# Fitting a helical minibinder to a STAS domain

How should a binder cover a surface that is partly oily and partly polar? On this STAS domain-containing protein from Nitrospiria, helices present phenylalanine, leucine and valine side chains among amides and charged groups. A partner must bury the former while leaving the latter paired or in water.

Target sequence: MYCEQRVRNGTTILECFGRFDETDTNQFVQTLEQLQGQGIRDIILNLSPVYYLDPKVVNLLIFAQQFIQANAGTISLVSPLSSVRNELIRGNIHNTIPTFESLYDAMHRPHSAYAECSS

Starting binder, 63 residues: DFSSSQEILEYFIKRFRKKAAELRENLDPGEFREGLRALFREEFRRFDEAWEEFKKEQAKKAQ

The predicted pose of the binder on its target:
Amino acid sequence: MYCEQRVRNGTTILECFGRFDETDTNQFVQTLEQLQGQGIRDIILNLSPVYYLDPKVVNLLIFAQQFIQANAGTISLVSPLSSVRNELIRGNIHNTIPTFESLYDAMHRPHSAYAECSS
Amino acid sequence: DFSSSQEILEYFIKRFRKKAAELRENLDPGEFREGLRALFREEFRRFDEAWEEFKKEQAKKAQ
């Protein structure tokens, strides 16, 4: 897996490419730790260029959300339309982490009314 | 003992939240940020170990 970081309108975007599997988990954790150390709290994880996602990674994303929220931050996902989307749904990501179908939607998100009601 | 992967995840999420709240109550903001990084790394490691042990047990049962 290959990830790029960029900042757009004050939001940090992690754009990940290829396969996201268990061999990538340590590097992903290190990336989150580095961002936290830099004072970055709000993250969009763009998974749209990812074509394989391991079930262990799905669980890691939920656990990573807890780390980010504990630091008063937010994480949102951009989901691909492929079988990777099915892995996110199977892991209940759509009910746990705000998930969008495009980067544009994630960057221009309204406050999620559904999340406010479902606590 | 765990009977499903979801139980493993729920256990470590509750454990992380409790420990993070304790850090926030007892540490200054700078110390909290460093402590939270260490906690995240340790709790993910423990989660990963529990998850791998669960997978091994399920693989044995599938024989």

All structures and binding outcomes here are computed predictions, not measurements. Each candidate makes one swap in the reference, the best binder so far, and that swap carries forward only if the candidate becomes the new reference.

## Candidate 1

Q: Is the Leu36→Arg variant predicted to be a stronger binder than the starting design?

A: No, far weaker. On binder helix 2, leucine rests against the target's Phe67, Ala70 and Asn71. Arginine keeps these contacts and hydrogen-bonds to target Gln36 and the Phe67 backbone, but binder Arg33 and Arg37 lose their own bonds to Gln36. A charge probably suits this partly nonpolar spot poorly.

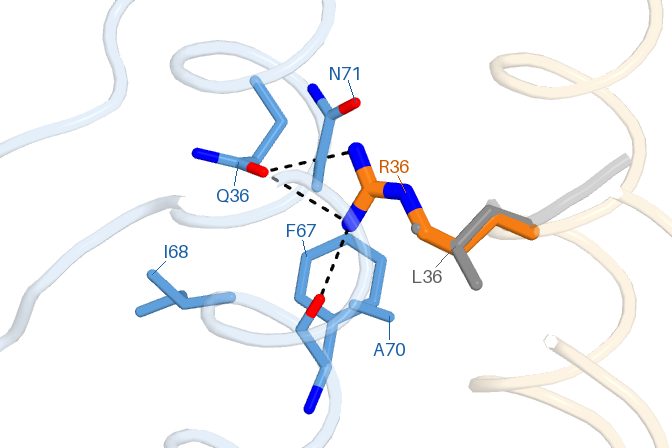
Leu36→Arg, with the old side chain gray, the new one orange and target residues, including Gln36, Phe67, Ala70 and Asn71, blue. Only one of the repeated predictions is pictured each time, with dashes for its possible hydrogen bonds; the text goes by what most predictions agree on, which may be fewer bonds.

## Candidate 2

Q: Could Phe40→Asn cost the binder some of its grip on the target?

A: Yes, the predicted grip loosens. From helix 2, phenylalanine reaches the target's Val29, Leu32, Phe63, Ala64 and Phe67. Asparagine retains only Phe67 and seems too small and polar for this hydrophobic patch.

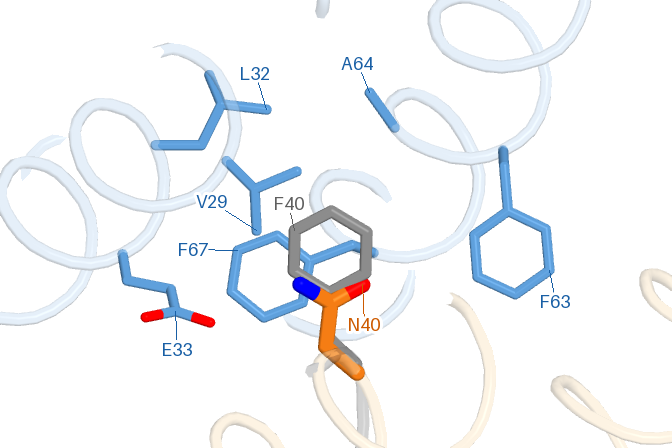
Phe40→Asn among target Val29, Leu32, Phe63, Ala64 and Phe67.

## Candidate 3

Q: Does the Leu9→Phe variant bind less well than the reference in the model?

A: Yes, less well. Either side chain on binder helix 1 touches the target's Asn59 and Ile62. Elsewhere, binder Arg33 loses its packing against target Gln36, but the contacts offer no clear explanation.

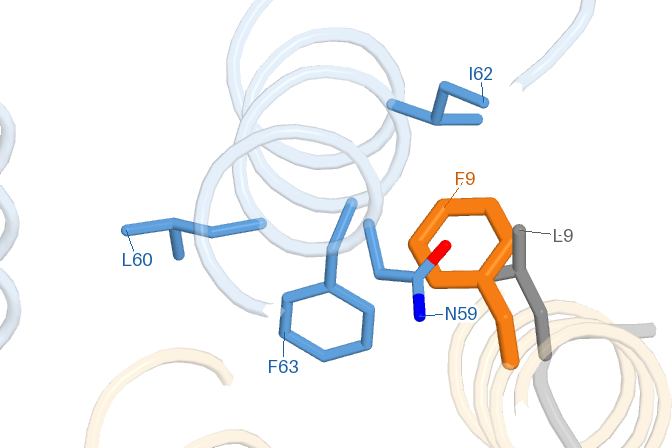
Leu9→Phe beside target Asn59, Ile62 and Phe63.

## Candidate 4

Q: Does Phe44→Pro help or hurt predicted binding?

A: It hurts greatly. Phenylalanine lies against the target's Leu60 and Phe63, whereas the proline variant cannot be placed reliably. Proline removes the aromatic ring and lacks a backbone amide hydrogen, so it may also disrupt helix 2.

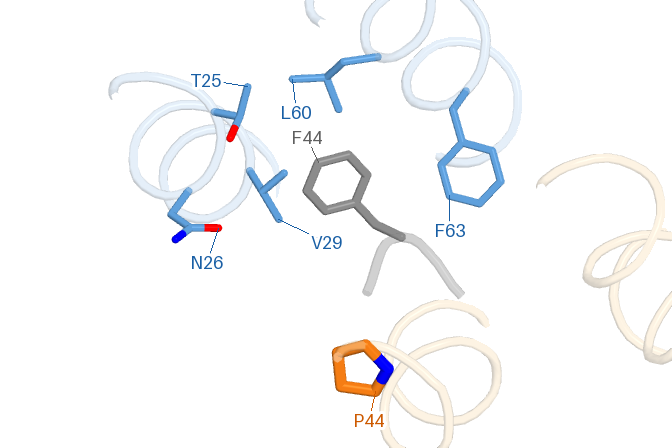
Phe44→Pro, laid onto the earlier design's pose, near target Leu60 and Phe63.

## Candidate 5

Q: Is the Phe16→Val variant expected to be a stronger binder than the reference?

A: No, weaker. This helix 1 ring spans the target's Phe63, Gln66 and Phe67, and valine misses Gln66. Binder Leu39 picks up target Phe67, but binder Arg37 loses both that ring and Gln36. Valine's shorter reach may be responsible.

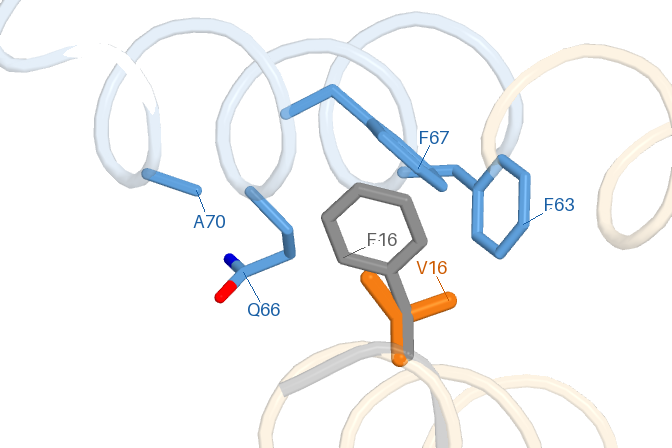
Phe16→Val facing target Phe63, Gln66 and Phe67.

## Candidate 6

Q: Could Phe12→Glu cost the binder some of its hold?

A: No, the modelled hold stays about as before, and the reference is kept. Phenylalanine on helix 1 leans on target Phe63, which glutamate only grazes. Other contacts come and go, with binder Arg33 gaining a hydrogen bond to the backbone of target Gly37. Either the ring contributes little or these shifts compensate.

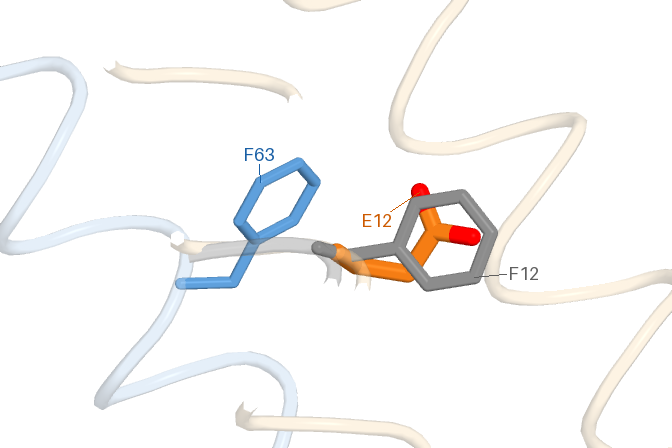
Phe12→Glu next to target Phe63.

## Candidate 7

Q: Is the Ala20→Asp variant predicted to bind less well than the reference?

A: Yes, less well. Both residues merely brush target Ala70, although binder Arg33 and Arg37 lose some packing. The local contacts do not explain the result; aspartate's low helix propensity might unsettle helix 1.

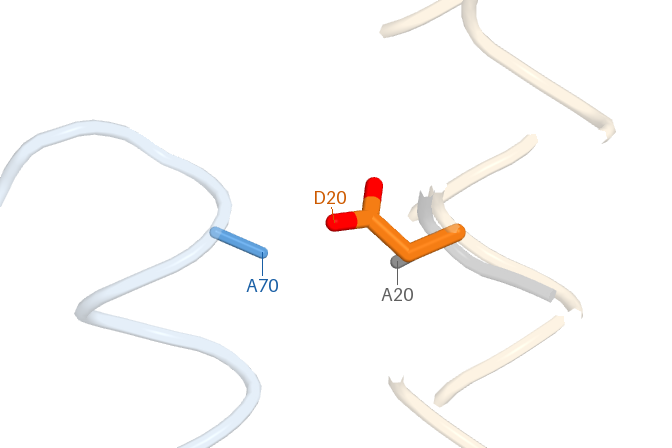
Ala20→Asp near target Ala70.

## Candidate 8

Q: Does Phe44→Tyr help or hurt computed affinity?

A: It helps, and this candidate becomes the reference. Tyrosine preserves the ring's contacts with target Leu60 and Phe63, and its hydroxyl shows no hydrogen bond to the target. Binder Leu9 gains target Phe63 as binder Glu43 loses it, binder Arg41 reaches target Val29, and binder Glu52 no longer sits near the like-charged target Glu22. The benefit may come from this resettling.

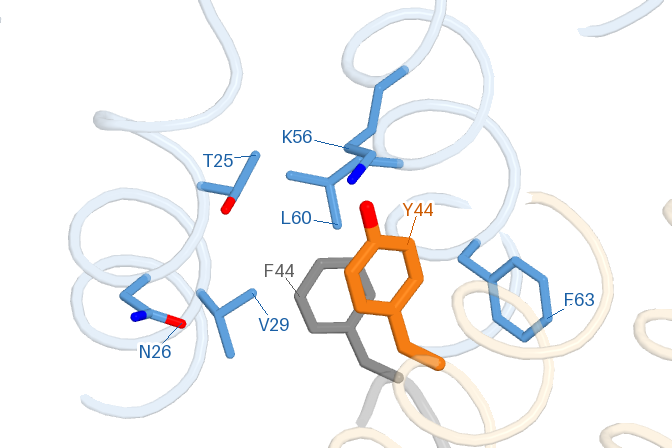
Phe44→Tyr with target Thr25, Val29, Leu60 and Phe63.

## Candidate 9

Q: Is the Tyr44→Met variant a stronger binder than the new reference?

A: No, it is predicted to be weaker. Methionine keeps target Leu60 but gives up Phe63, which binder Leu9 and Ile13 also lose. A flexible hydrophobic chain appears to be an incomplete substitute for a flat ring here.

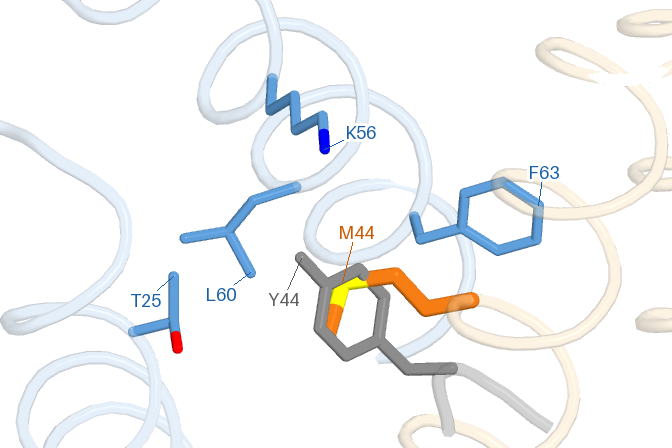
Tyr44→Met beside target Leu60 and Phe63.

## Candidate 10

Q: Could Leu9→Ser cost the binder some of its grip?

A: Yes, the computed grip loosens. In this reference, leucine touches target Ile62 and Phe63. Serine trades both for contact and a hydrogen bond with target Asn59, while binder Tyr44 gains a bond to target Thr25. Such bonds compete with water and may not repay the lost hydrophobic contact.

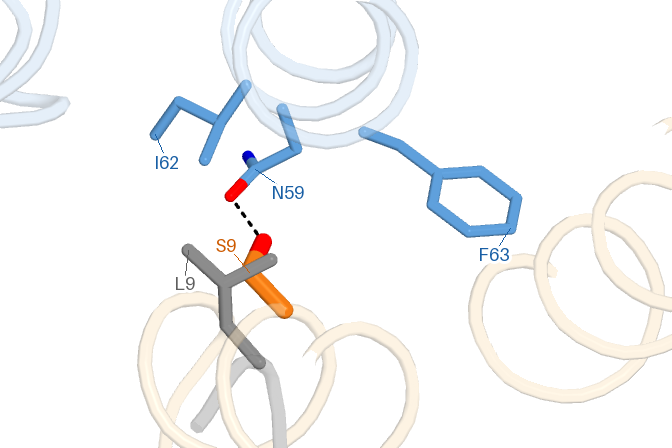
Leu9→Ser alongside target Asn59, Ile62 and Phe63.

## Candidate 11

Q: Does the Phe40→Tyr variant bind less well than the reference in the prediction?

A: Yes, far less well. Tyrosine still meets target Val29, Leu32, Phe63, Ala64 and Phe67, losing only Leu60, while binder Arg37 and Arg41 shed some packing. The likely cost is a hydroxyl buried among nonpolar groups without a partner.

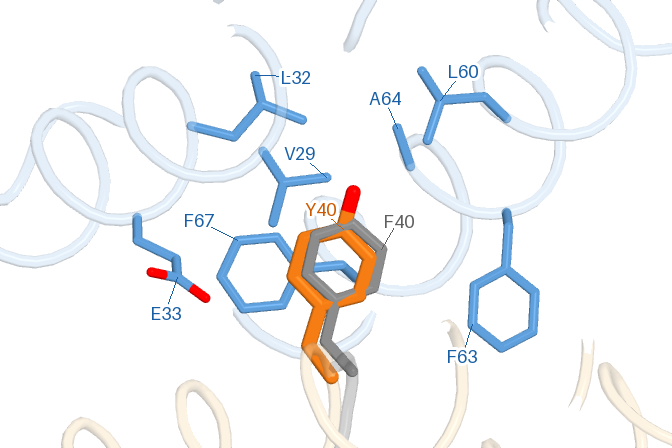
Phe40→Tyr amid target Val29, Leu32, Leu60, Phe63 and Phe67.

## Candidate 12

Q: Does Phe16→Leu help or hurt modelled binding?

A: It hurts. The reference's ring contacts target Gln66 and Phe67, whereas leucine contacts Phe63 and Gln66. Binder Arg33 also loses its backbone hydrogen bond to target Gln36. Together with valine, this suggests that spanning Gln66 and Phe67 takes a broad side chain.

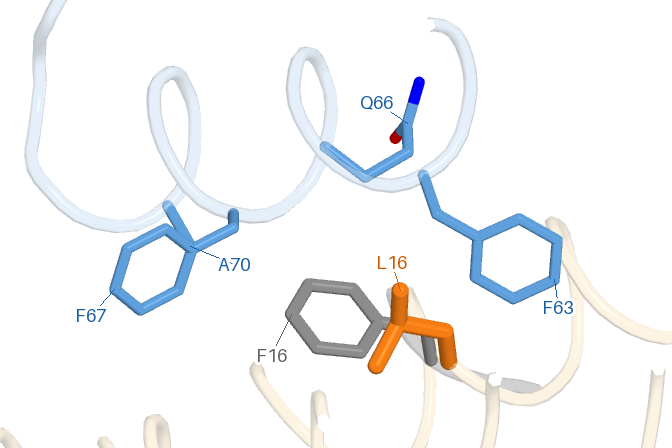
Phe16→Leu opposite target Phe63, Gln66 and Phe67.

## Candidate 13

Q: Is the Phe40→Leu variant predicted to be a stronger binder than the reference?

A: Yes, stronger, so Leu40 joins Tyr44 in the reference. Leucine holds target Val29, Phe63 and Phe67 while releasing Leu32, Leu60 and Ala64, and binder Arg17 gains packing against target Gln66. Though it touches less, leucine may fit the patch with less crowding while remaining nonpolar.

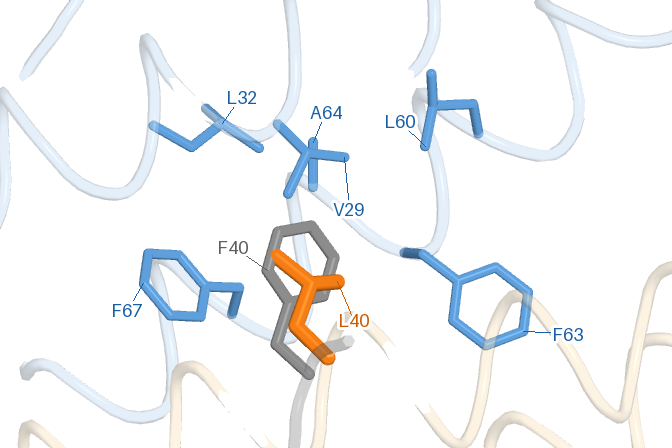
Phe40→Leu among target Val29, Leu32, Phe63 and Phe67.

## Candidate 14

Q: Could Asp48→Arg cost the binder some of its grip on the target?

A: No, the predicted grip tightens, and the swap enters the reference. On helix 2, aspartate forms a salt bridge with target Lys56; arginine pairs with target Glu22 instead. Binder Glu52 also loses its bridge to Lys56, while binder Tyr44 gains target Thr25. The long, positive side chain plausibly finds a better-placed partner.

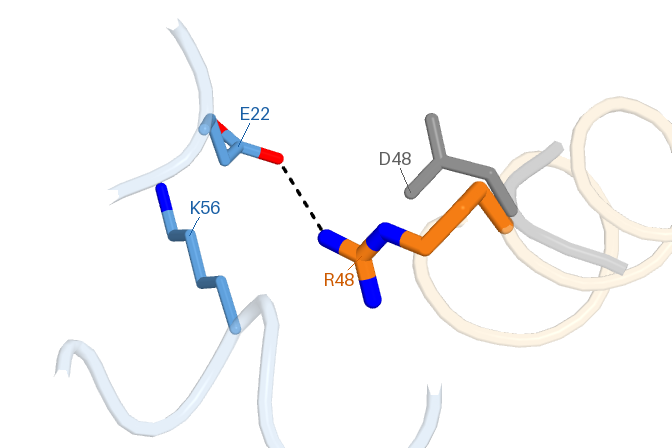
Asp48→Arg with target Glu22 and Lys56.

## Candidate 15

Q: Is the Leu40→Val variant expected to bind less well than the reference?

A: Yes, far less well. Valine loses target Val29 and Phe63 and, like asparagine earlier, touches only Phe67. Being nonpolar is apparently insufficient without the length to cross the patch.

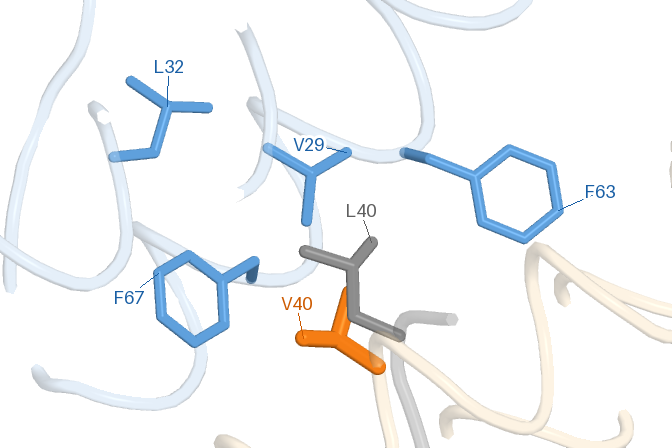
Leu40→Val facing target Val29, Phe63 and Phe67.

## Candidate 16

Q: Does Tyr44→Asn help or hurt predicted affinity?

A: It hurts severely. Tyrosine covers target Thr25, Leu60 and Phe63. The asparagine variant yields no trustworthy bound arrangement, so its contacts are unknown, but a small amide presumably cannot replace that aromatic surface.

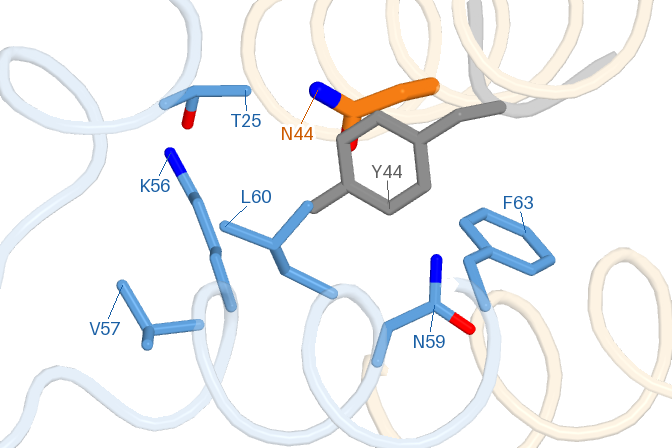
Tyr44→Asn with target Thr25, Leu60 and Phe63.

## Candidate 17

Q: Is the Arg17→Glu variant a stronger binder than the reference in the model?

A: No, far weaker. From helix 1, arginine both lies against target Gln66 and hydrogen-bonds to it. Glutamate stays in contact but loses the bond. Arginine's ability to donate hydrogen bonds may matter, though the charge reversal could also contribute.

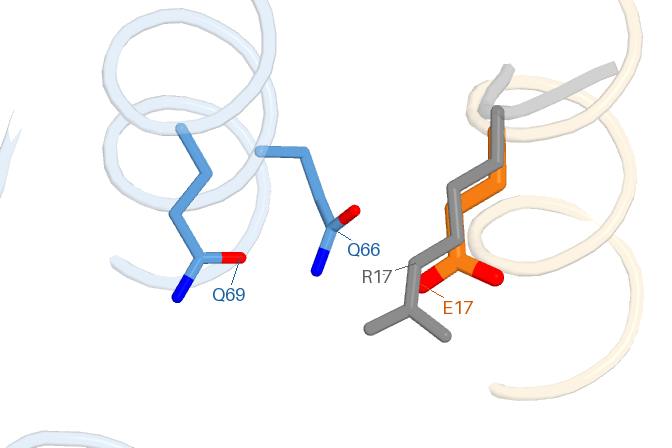
Arg17→Glu near target Gln66 and Gln69.

## The resulting design

The best design is candidate 14, which carries Phe40→Leu/Phe44→Tyr/Asp48→Arg. It is predicted to bind far better than the starting design, and its interface is modelled with confidence.

Final sequence: DFSSSQEILEYFIKRFRKKAAELRENLDPGEFREGLRALLREEYRRFREAWEEFKKEQAKKAQ

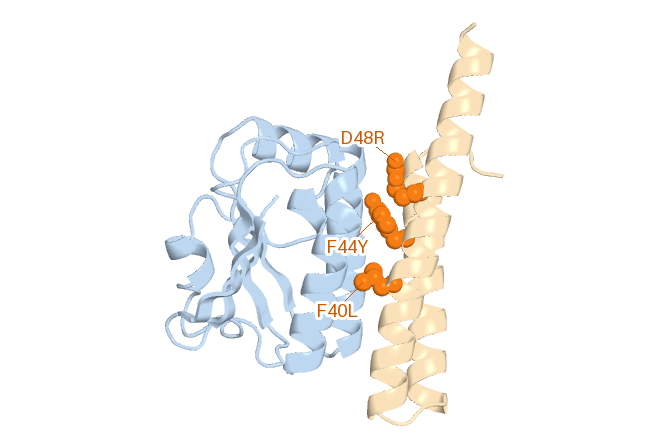
The final complex, with the target pale blue, the binder pale orange and the side chains that differ from the start as orange spheres.

## What this target wants from a binder

The predictions favor a hydrophobic center built on binder positions 40, 44 and 16. At 40, leucine does best against target Val29, Phe63 and Phe67, ahead of phenylalanine; short side chains and tyrosine fare poorly. At 44, an aromatic ring, preferably tyrosine, is favored over target Leu60 and Phe63, while methionine and especially proline or asparagine fall short. At 16, phenylalanine outperforms leucine and valine against target Gln66 and Phe67.

Around this center, the predictions favor arginine at binder position 17, hydrogen-bonded to target Gln66, and at 48, paired with target Glu22. They also favor keeping binder Leu9, Ala20 and Leu36, and avoiding phenylalanine or serine at 9, aspartate at 20 and arginine at 36. Binder position 12 tolerates glutamate. Across the site, matching each side chain's size and polarity to its surroundings appears to matter more than adding contacts or hydrogen bonds.